Client: The target is a bacterial N-acetyltransferase domain-containing protein.

Target sequence: MMLPIWHEEAIGKYHDRTSFNCGDKALNQFLHRHARQSHEKGGAKTFLAVSENNKKILGYYSLSPASIAYERAPEVIKRGLARHEVPVFRLGRLAVDSSVQGKGLGGQLLLAAGRRCLLVAAHAGGVALLIDAKNERVAQWYTSYGAIPLLDAPLSLLLPFKTIHTALTTAGKL

Starting minibinder: DEDEDEDEDERDRRRLRAFAERSGLSAEEIERLIERPVPLEFGKLTKEQKAKLKTRGLRNLARWLDQKPSGQ

A model of the two together, with the target as the first chain:
């Protein structure tokens, strides 16, 4: 079964969130109960992959601006920065519906999130996505894209915007 | 429980305000920038484009761009 054609939408009033099921209770409940409210009221911003065919939510990611202490960042991230808080965008949630898991949507959403944040960073600053993986297997999935664990928290990772920028510019998508 | 979600939102709002102050923009301007539609088109990469992707991380990131949308 192939991944349906999809487009990205910011979460809105008319999306049918209740049918979404990624197999993780907390990620399901966030989309069902909290994501739109948080989005509208200065919390995390949520973006959906919506199927063109039937408007099903295939996946989502949530973003919020953040920072980390300079000392927590790997050297490759902080080289050349002043010893201040390091501005980042937190990718707090990334989820794919069970019906389309294993078809690459997670990686597509990671790129979509990274590109969105990179475009914001051109105006507002920011050097990386900050990602909190729930376990080591998920952390390894992110490291396969070039994410780098924090020294003091191996399940927290930074995906440098330089890495994302290089991938996107090489592909002609920036 | 519900208190954890409310605490998360308040932390995010504080972080947004701090981020905005460091950037010289208002929180509303940062939110507007984050919410801008920025569609990403997926499509095949050429051999030349793939050859420029020097690390495994870059190749893995780019492979999700190197896919044809389903349903023509």
């Amino acid at each position: 079964m192939m991944l349906p054609i999809w487009h990205e939408e910011a979460i809105g009033k008319y999306h049918d969130r209740t049918s979404f099921n990624c197999g993780d209770k907390a990620l399901n409940q966030f989309l069902h109960r909290h994501a739109r409210q948080s989005h509208e009221k200065g919390g995390a911003k949520t973006f959906l992959a919506v199927s063109e065919n039937n408007k099903k939510i295939l996946g989502y990611y949530s973003l919020s601006p953040a920072s980390i202490a300079y000392e927590r960042a790997p050297e490759v991230i902080k080289r050349g920065l002043a010893r201040h808080e390091v501005p980042v965008f937190r990718l707090g949630r990334l989820a794919v519906d069970s019906s389309v898991q294993g078809k690459g949507l997670g990686g597509q959403l990671l790129l979509a999130a990274g590109r969105r944040c990179l475009l914001v960073a051109a105006h507002a600053g920011g050097v990386a996505l900050l990602i909190d993986a729930k376990n080591e297997r998920v952390a390894q999935w992110y490291t396969s894209y070039g994410a780098i664990p924090l020294l003091d928290a191996p399940l927290s990772l930074l995906l440098p915007f330089k890495t994302i920028h290089t991938a996107l510019t090489t592909a002609g998508k920036l | 429980d519900e208190d954890e979600d409310e605490d998360e939102d308040e932390r995010d709002r504080r972080r947004l305000r701090a981020f905005a102050e460091r950037s010289g923009l208002s929180a509303e301007e940062i939110e507007r920038l984050i919410e801008r539609p920025v569609p990403l088109e997926f499509g095949k990469l050429t051999k030349e484009q793939k050859a420029k992707l020097k690390t495994r991380g870059l190749r893995n990131l780019a492979r999700w761009l190197d896919q044809k949308p389903s349903g023509q």

Consultant: All the structures and outcomes here are computed predictions, not measurements.

Client: Binder Glu8 forms salt bridges with target Arg90 and Arg93, while Lys68 has no steady contact. Would E8R+K68N hurt how the binder sticks?

Consultant: No, it's predicted to help, so this becomes the reference, our best design so far. The contacts don't explain why: Arg8 sits near the like charge of target Arg93, and Asn68 only grazes target Leu3.

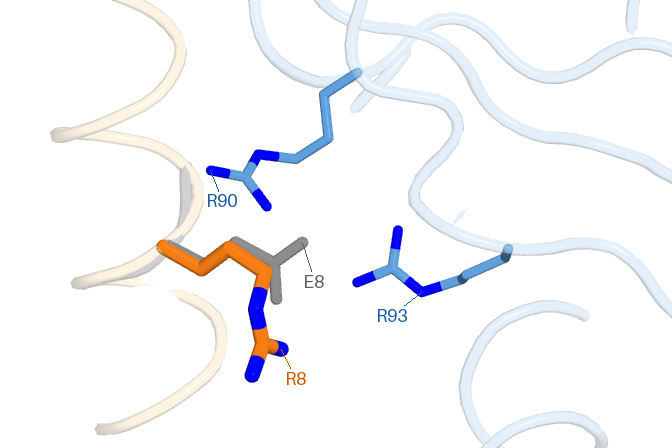
E8R near target Arg90 and Arg93, with the old side chain gray, the new one orange and target residues blue. Here and below, any dashes link polar atoms that lie close in one sampled model; the text follows the consensus of the predictions, so the two can differ.

Client: Binder Asp5 hydrogen-bonds to target His34, and Thr55 to the backbone of target Ser144. How does D5T+T55H alter recognition?

Consultant: Predicted recognition is essentially unchanged, so the reference stays. Both bonds go, but His55 rests against target Tyr145 and Gly146, and a new backbone bond from binder Arg56 to Ser144 may compensate.

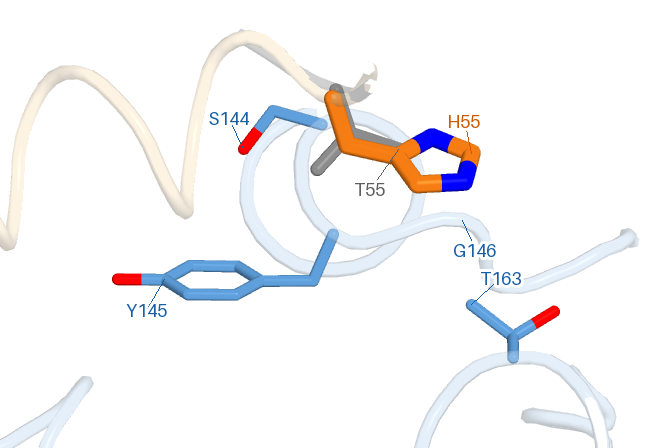
T55H with target Ser144, Tyr145 and Gly146.

Client: Binder Phe42 lies against target Trp6, Gln108 and Leu111, and Leu65 against Gln108. Could you help me understand the effect of F42Y+L65E?

Consultant: Recognition suffers in the prediction. Both new residues make only glancing contact. A hydroxyl and a carboxylate probably suit this largely hydrophobic patch poorly.

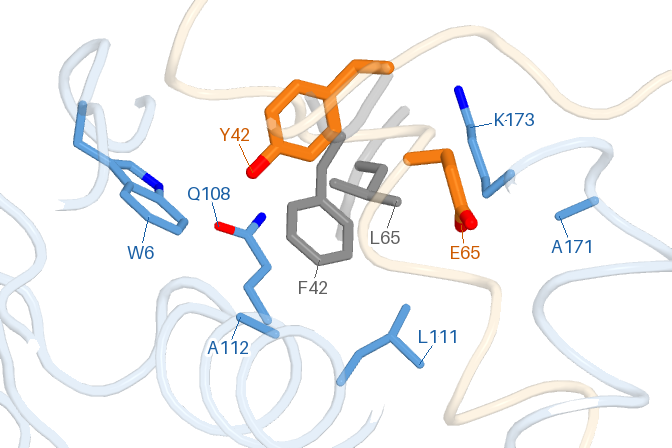
F42Y+L65E with target Trp6, Gln108, Leu111 and Lys173.

Client: Binder Leu25 touches target Ala124, and Leu40 touches target Ala112, Arg115 and Lys173. What happens with L25E+L40K?

Consultant: Predicted binding weakens. The binder shifts, and both replacements hardly reach the target. Charges are likely poor substitutes for leucine packing, and Lys40 may be repelled by Arg115.

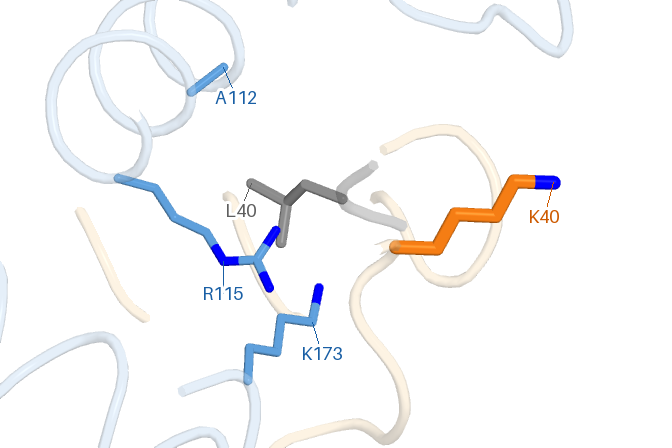
L40K with target Ala112, Arg115 and Lys173.

Client: Binder Ile34 nestles among target Lys45, Phe47, Pro65 and Val120, and Phe42 covers the Trp6 patch. If I order I34T+F42M, should I expect better or worse binding?

Consultant: Much worse, with no reliable placement predicted. Smaller, polar threonine may underfill that hydrophobic site, and methionine lacks phenylalanine's flat ring. Either could be responsible.

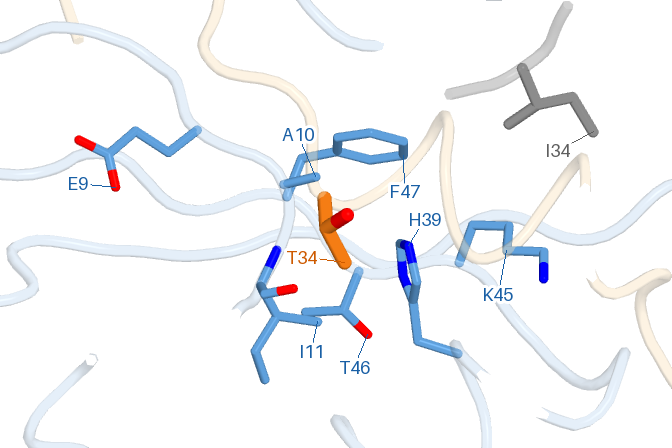
I34T laid onto the earlier pose, with target His39, Lys45 and Phe47.

Client: Binder Arg8 sits near target Arg93, and Arg56 brushes target Ser144. Would R8Q+R56L hurt?

Consultant: No, likely no real effect, and the reference stands. Gln8 grazes target Arg90 and Arg93, and Leu56 grazes target Thr166 and Thr170. Neither arginine seems essential.

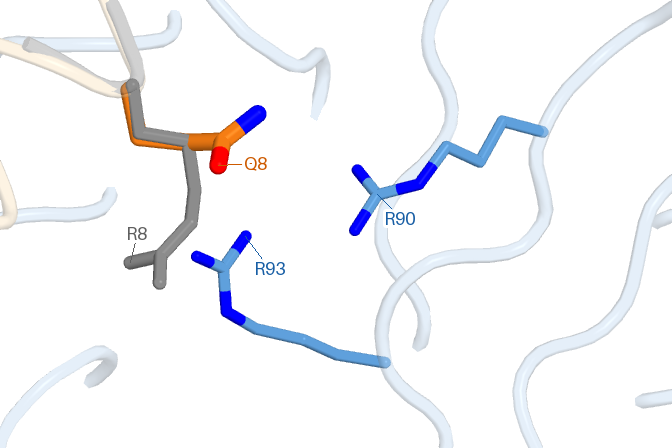
R8Q with target Arg90 and Arg93.

Client: Binder Arg22 skims target Ser67 and Glu85, while Gly57's backbone hydrogen-bonds to target Ser144 and Tyr145. How does R22S+G57M alter recognition?

Consultant: Predicted recognition worsens sharply, and the binding mode becomes uncertain. A side chain at 57 may obstruct that close backbone approach, though R22S could contribute.

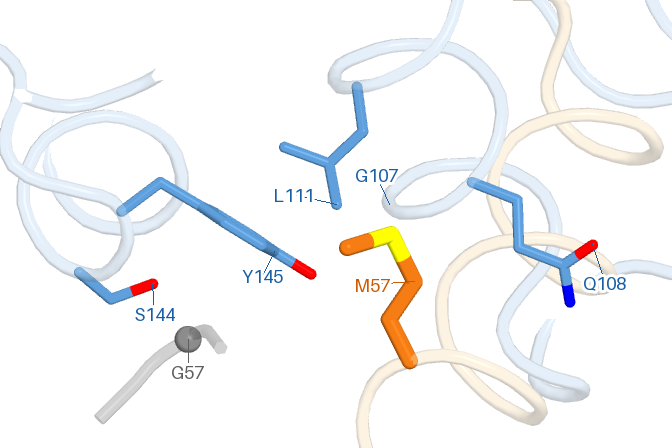
G57M laid onto the earlier pose, with target Leu111, Ser144 and Tyr145.

Client: Binder Val38 contacts target Arg116 and Leu119, and its backbone bonds to target Arg115. Ser70 touches target Ile5. Can you explain the effect of V38R+S70D?

Consultant: Recognition is predicted to suffer badly. The binder shifts, Arg38 keeps only the backbone bond, and Asp70 has no steady partner. A long, positive side chain probably fits poorly beside two target arginines.

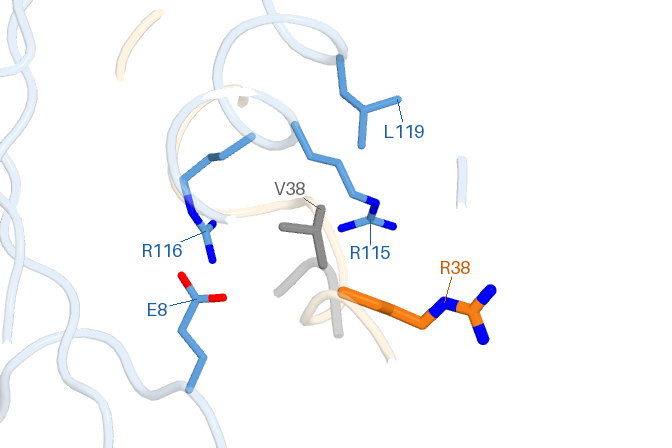
V38R with target Arg115, Arg116 and Leu119.

Client: Binder Glu41's backbone bonds to target Lys173, and Lys52 leans on target Thr170. What if we go with E41R+K52A?

Consultant: Modelled binding gets weaker. Arg41 keeps the bond, but Ala52 scarcely reaches Thr170. Lost packing may loosen the neighbouring stretch, since binder Thr55 also loses target Ser144 and Tyr145.

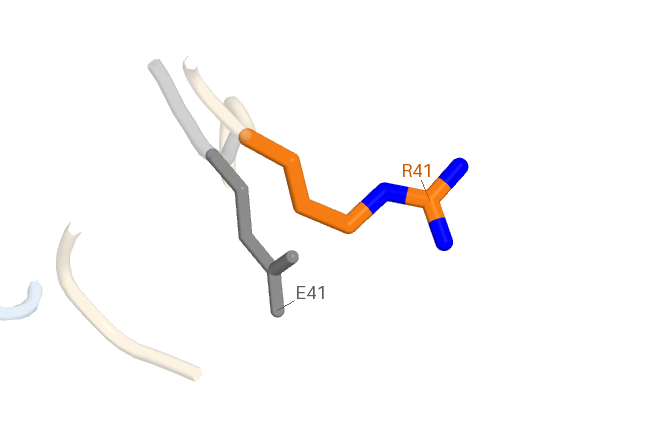
E41R, with no target residue close enough to draw.

Client: Binder Val38 sits against target Arg116 and Leu119, and Phe42 against Trp6, Gln108 and Leu111. Is V38D+F42H a better or worse order than the reference?

Consultant: Far worse, by prediction, with no trustworthy pose. Both changes put polar groups where hydrophobic ones sat, which plausibly undermines the loop's hold.

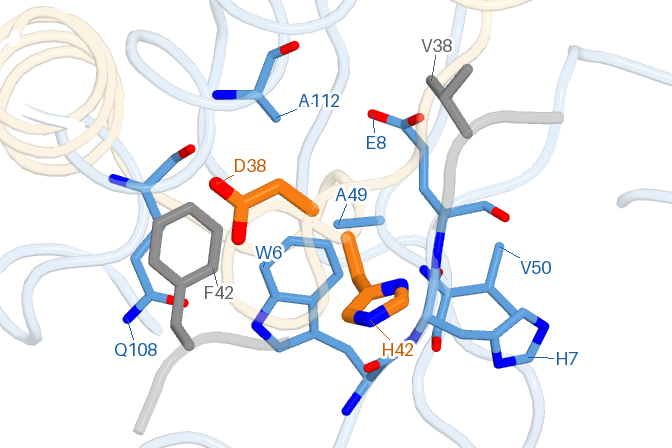
V38D+F42H laid onto the earlier pose, with target Trp6, Glu8 and Gln108.

Client: At those same two contacts, would V38I+F42H hurt?

Consultant: Yes, it's predicted to hurt, though less. Ile38 retains the packing against target Arg116 and Leu119 but loses the Arg115 bond, while His42 leaves the Trp6 patch. Only position 38 differs from the previous step, so alongside His42, isoleucine is favored over aspartate.

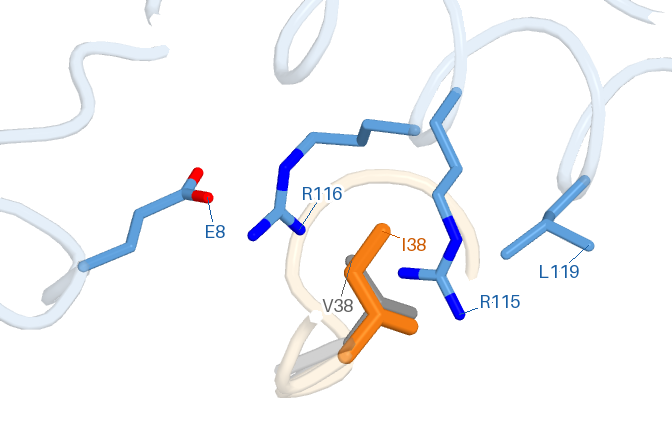
V38I with target Arg115, Arg116 and Leu119.

Client: Binder Glu2 grazes target His34, and Asp12 touches target Gly43. How does E2G+D12E alter recognition?

Consultant: It's predicted to stay about the same, so we keep the reference. Gly2 has no steady contact. The longer Glu12 adds a hydrogen bond to target Ala44's backbone, without evident net benefit.

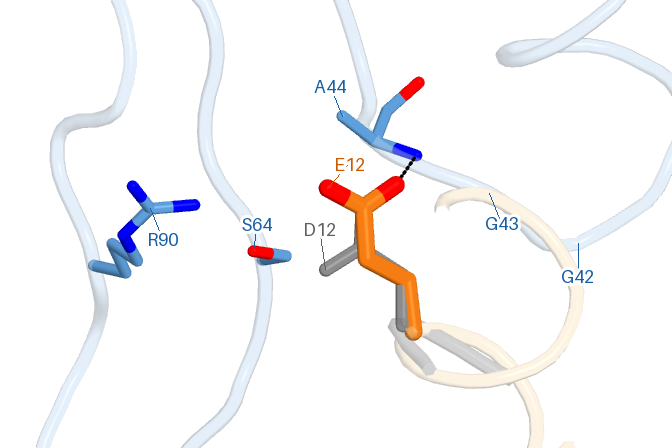
D12E with target Gly43, Ala44 and Ser64.

Client: Binder Asp9 touches and hydrogen-bonds to target Ser38, and Arg56 brushes Ser144. Could you walk me through D9T+R56L?

Consultant: Predicted recognition suffers. Thr9 keeps the bond but loses the packing, while binder Thr55 and Gly57 lose their bonds to target Ser144. R56L was tolerated alongside R8Q, which casts suspicion on D9T without isolating it.

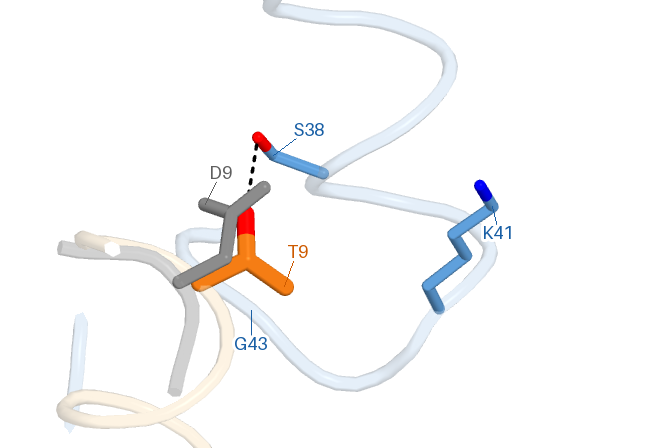
D9T with target Ser38, Lys41 and Gly43.

Client: Binder Leu40 rests on target Ala112, Arg115 and Lys173, and Gly57 bonds to Ser144 and Tyr145. What happens with L40Q+G57V?

Consultant: Predicted binding falls steeply, with no dependable placement. Glutamine may weaken the hydrophobic contact, and branched valine may crowd the backbone at 57.

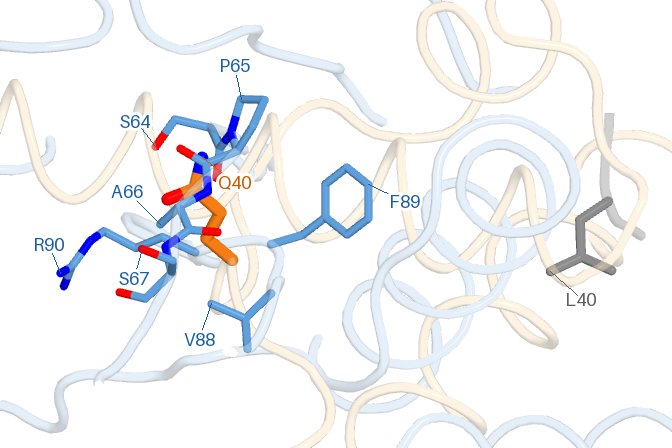
L40Q laid onto the earlier pose, with target Pro65, Phe89 and Arg90.

Client: Binder Glu41 bonds to target Lys173. Gln49 bonds to target Thr170's backbone and touches Ala171. Would E41D+Q49H be a better or worse order?

Consultant: Worse; predicted binding drops. Yet Asp41 adds a salt bridge with Lys173, and His49 bonds to Ala171's backbone. Losses elsewhere may outweigh these: binder Phe42 leaves target Leu111, and Thr55 leaves Ser144 and Tyr145.

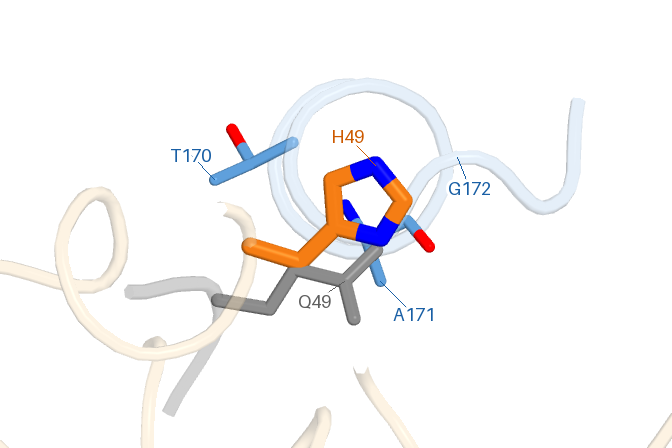
Q49H with target Thr170, Ala171 and Gly172.

Client: Binder Val38 contacts target Arg115, Arg116 and Leu119, while Trp64 lies along target Gly102, Lys103 and Gly104. Would V38A+W64V hurt?

Consultant: No, it should help, according to the prediction, and this becomes the reference. Ala38 keeps just the backbone bond to Arg115. Val64 settles among target Gly107, Gln108, Leu111 and Tyr145, probably fitting that hollow better than bulky tryptophan, though the changes share the credit.

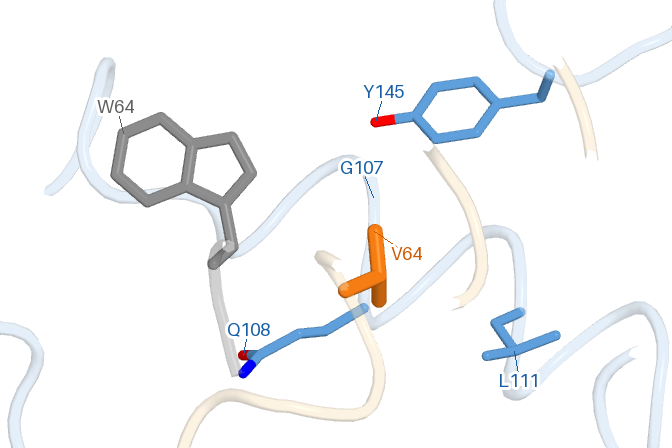
W64V with target Gly107, Gln108, Leu111 and Tyr145, the old binder laid onto the new pose.

Client: Binder Pro37 lies against target Arg116 and Leu119, and Pro39 against target Glu8. How does P37Y+P39D alter recognition?

Consultant: Predicted recognition worsens greatly, leaving no credible pose. The prolines probably hold the loop in shape, and Asp39 could also be repelled by Glu8.

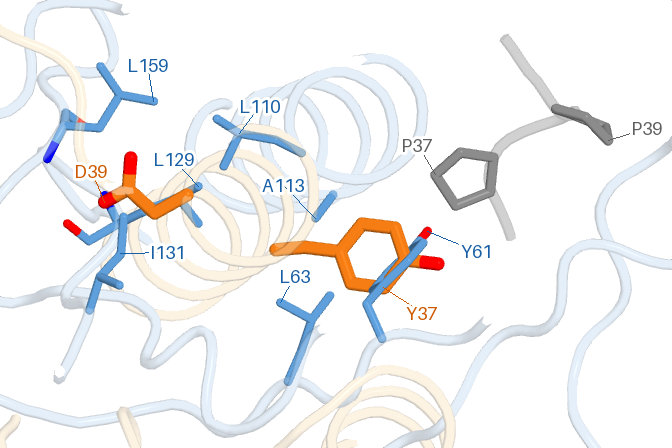
P37Y+P39D laid onto the earlier pose, with target Tyr61, Leu110 and Ala113.

Client: Binder Arg8 is near target Arg93, and Val64 fills the hollow by Leu111 and Tyr145. What should I expect from R8E+V64W?

Consultant: Recognition suffers greatly in the prediction. Glu8 regains its salt bridge with Arg93, but the binder shifts, Trp64 contacts only target Gln108, and Ala38 loses its bond to Arg115. Tryptophan's bulk is a plausible cause, although earlier designs accommodated it and R8E may matter too.

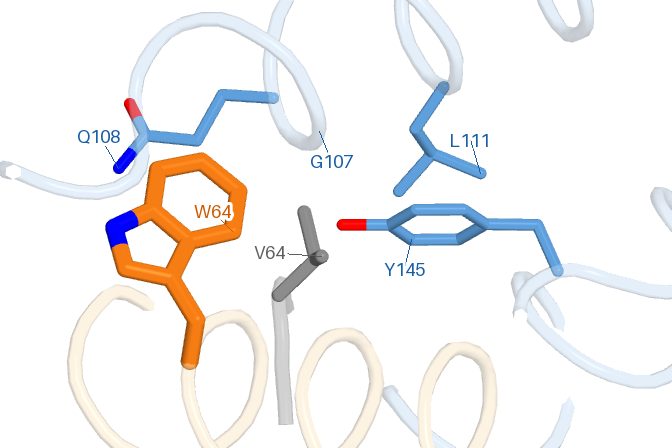
V64W with target Gly107, Gln108, Leu111 and Tyr145.

Client: Which design comes out best overall?

Consultant: The one carrying E8R+V38A+W64V+K68N, with a confidently modelled interface and better predicted binding than the start.

Final sequence: DEDEDEDRDERDRRRLRAFAERSGLSAEEIERLIERPAPLEFGKLTKEQKAKLKTRGLRNLARVLDQNPSGQ

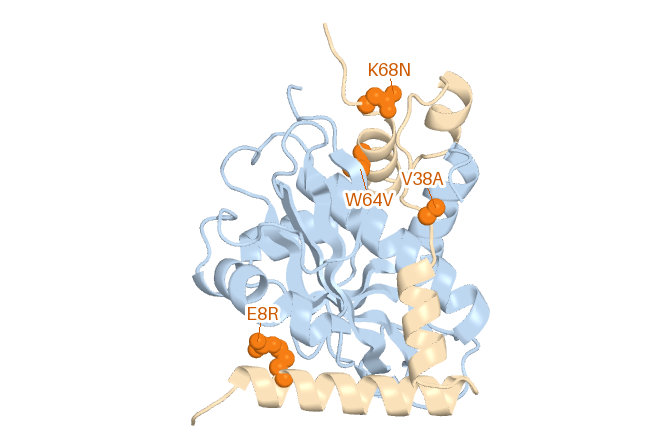
The final complex, with the target pale blue, the binder pale orange and changed side chains as orange spheres.

Client: So what does this target want from a binder?

Consultant: The predictions favor broad hydrophobic contact, with the caveat that every step paired two changes. They favor binder Ile34 against target Phe47, Pro65 and Val120, Leu40 against Leu111 and Ala112, and Phe42 against Trp6 and Gln108. Compact Val64 and hydrophobic Leu65 suit the surface around target Leu111. Binder Phe19, against target Pro65, Pro87 and Phe89, also carries the modelled interface but was never varied.

In the binder's loop, they favor prolines at 37 and 39, flanking a small, nonpolar residue whose backbone bonds to target Arg115. Glycine looks safest at 57, while positions 2, 5, 12 and 55 appear more forgiving.

They disfavor polar or charged replacements at the hydrophobic positions, and tryptophan at 64 in the final design. Extra salt bridges and hydrogen bonds offer no dependable predicted gain, especially when packing is lost elsewhere.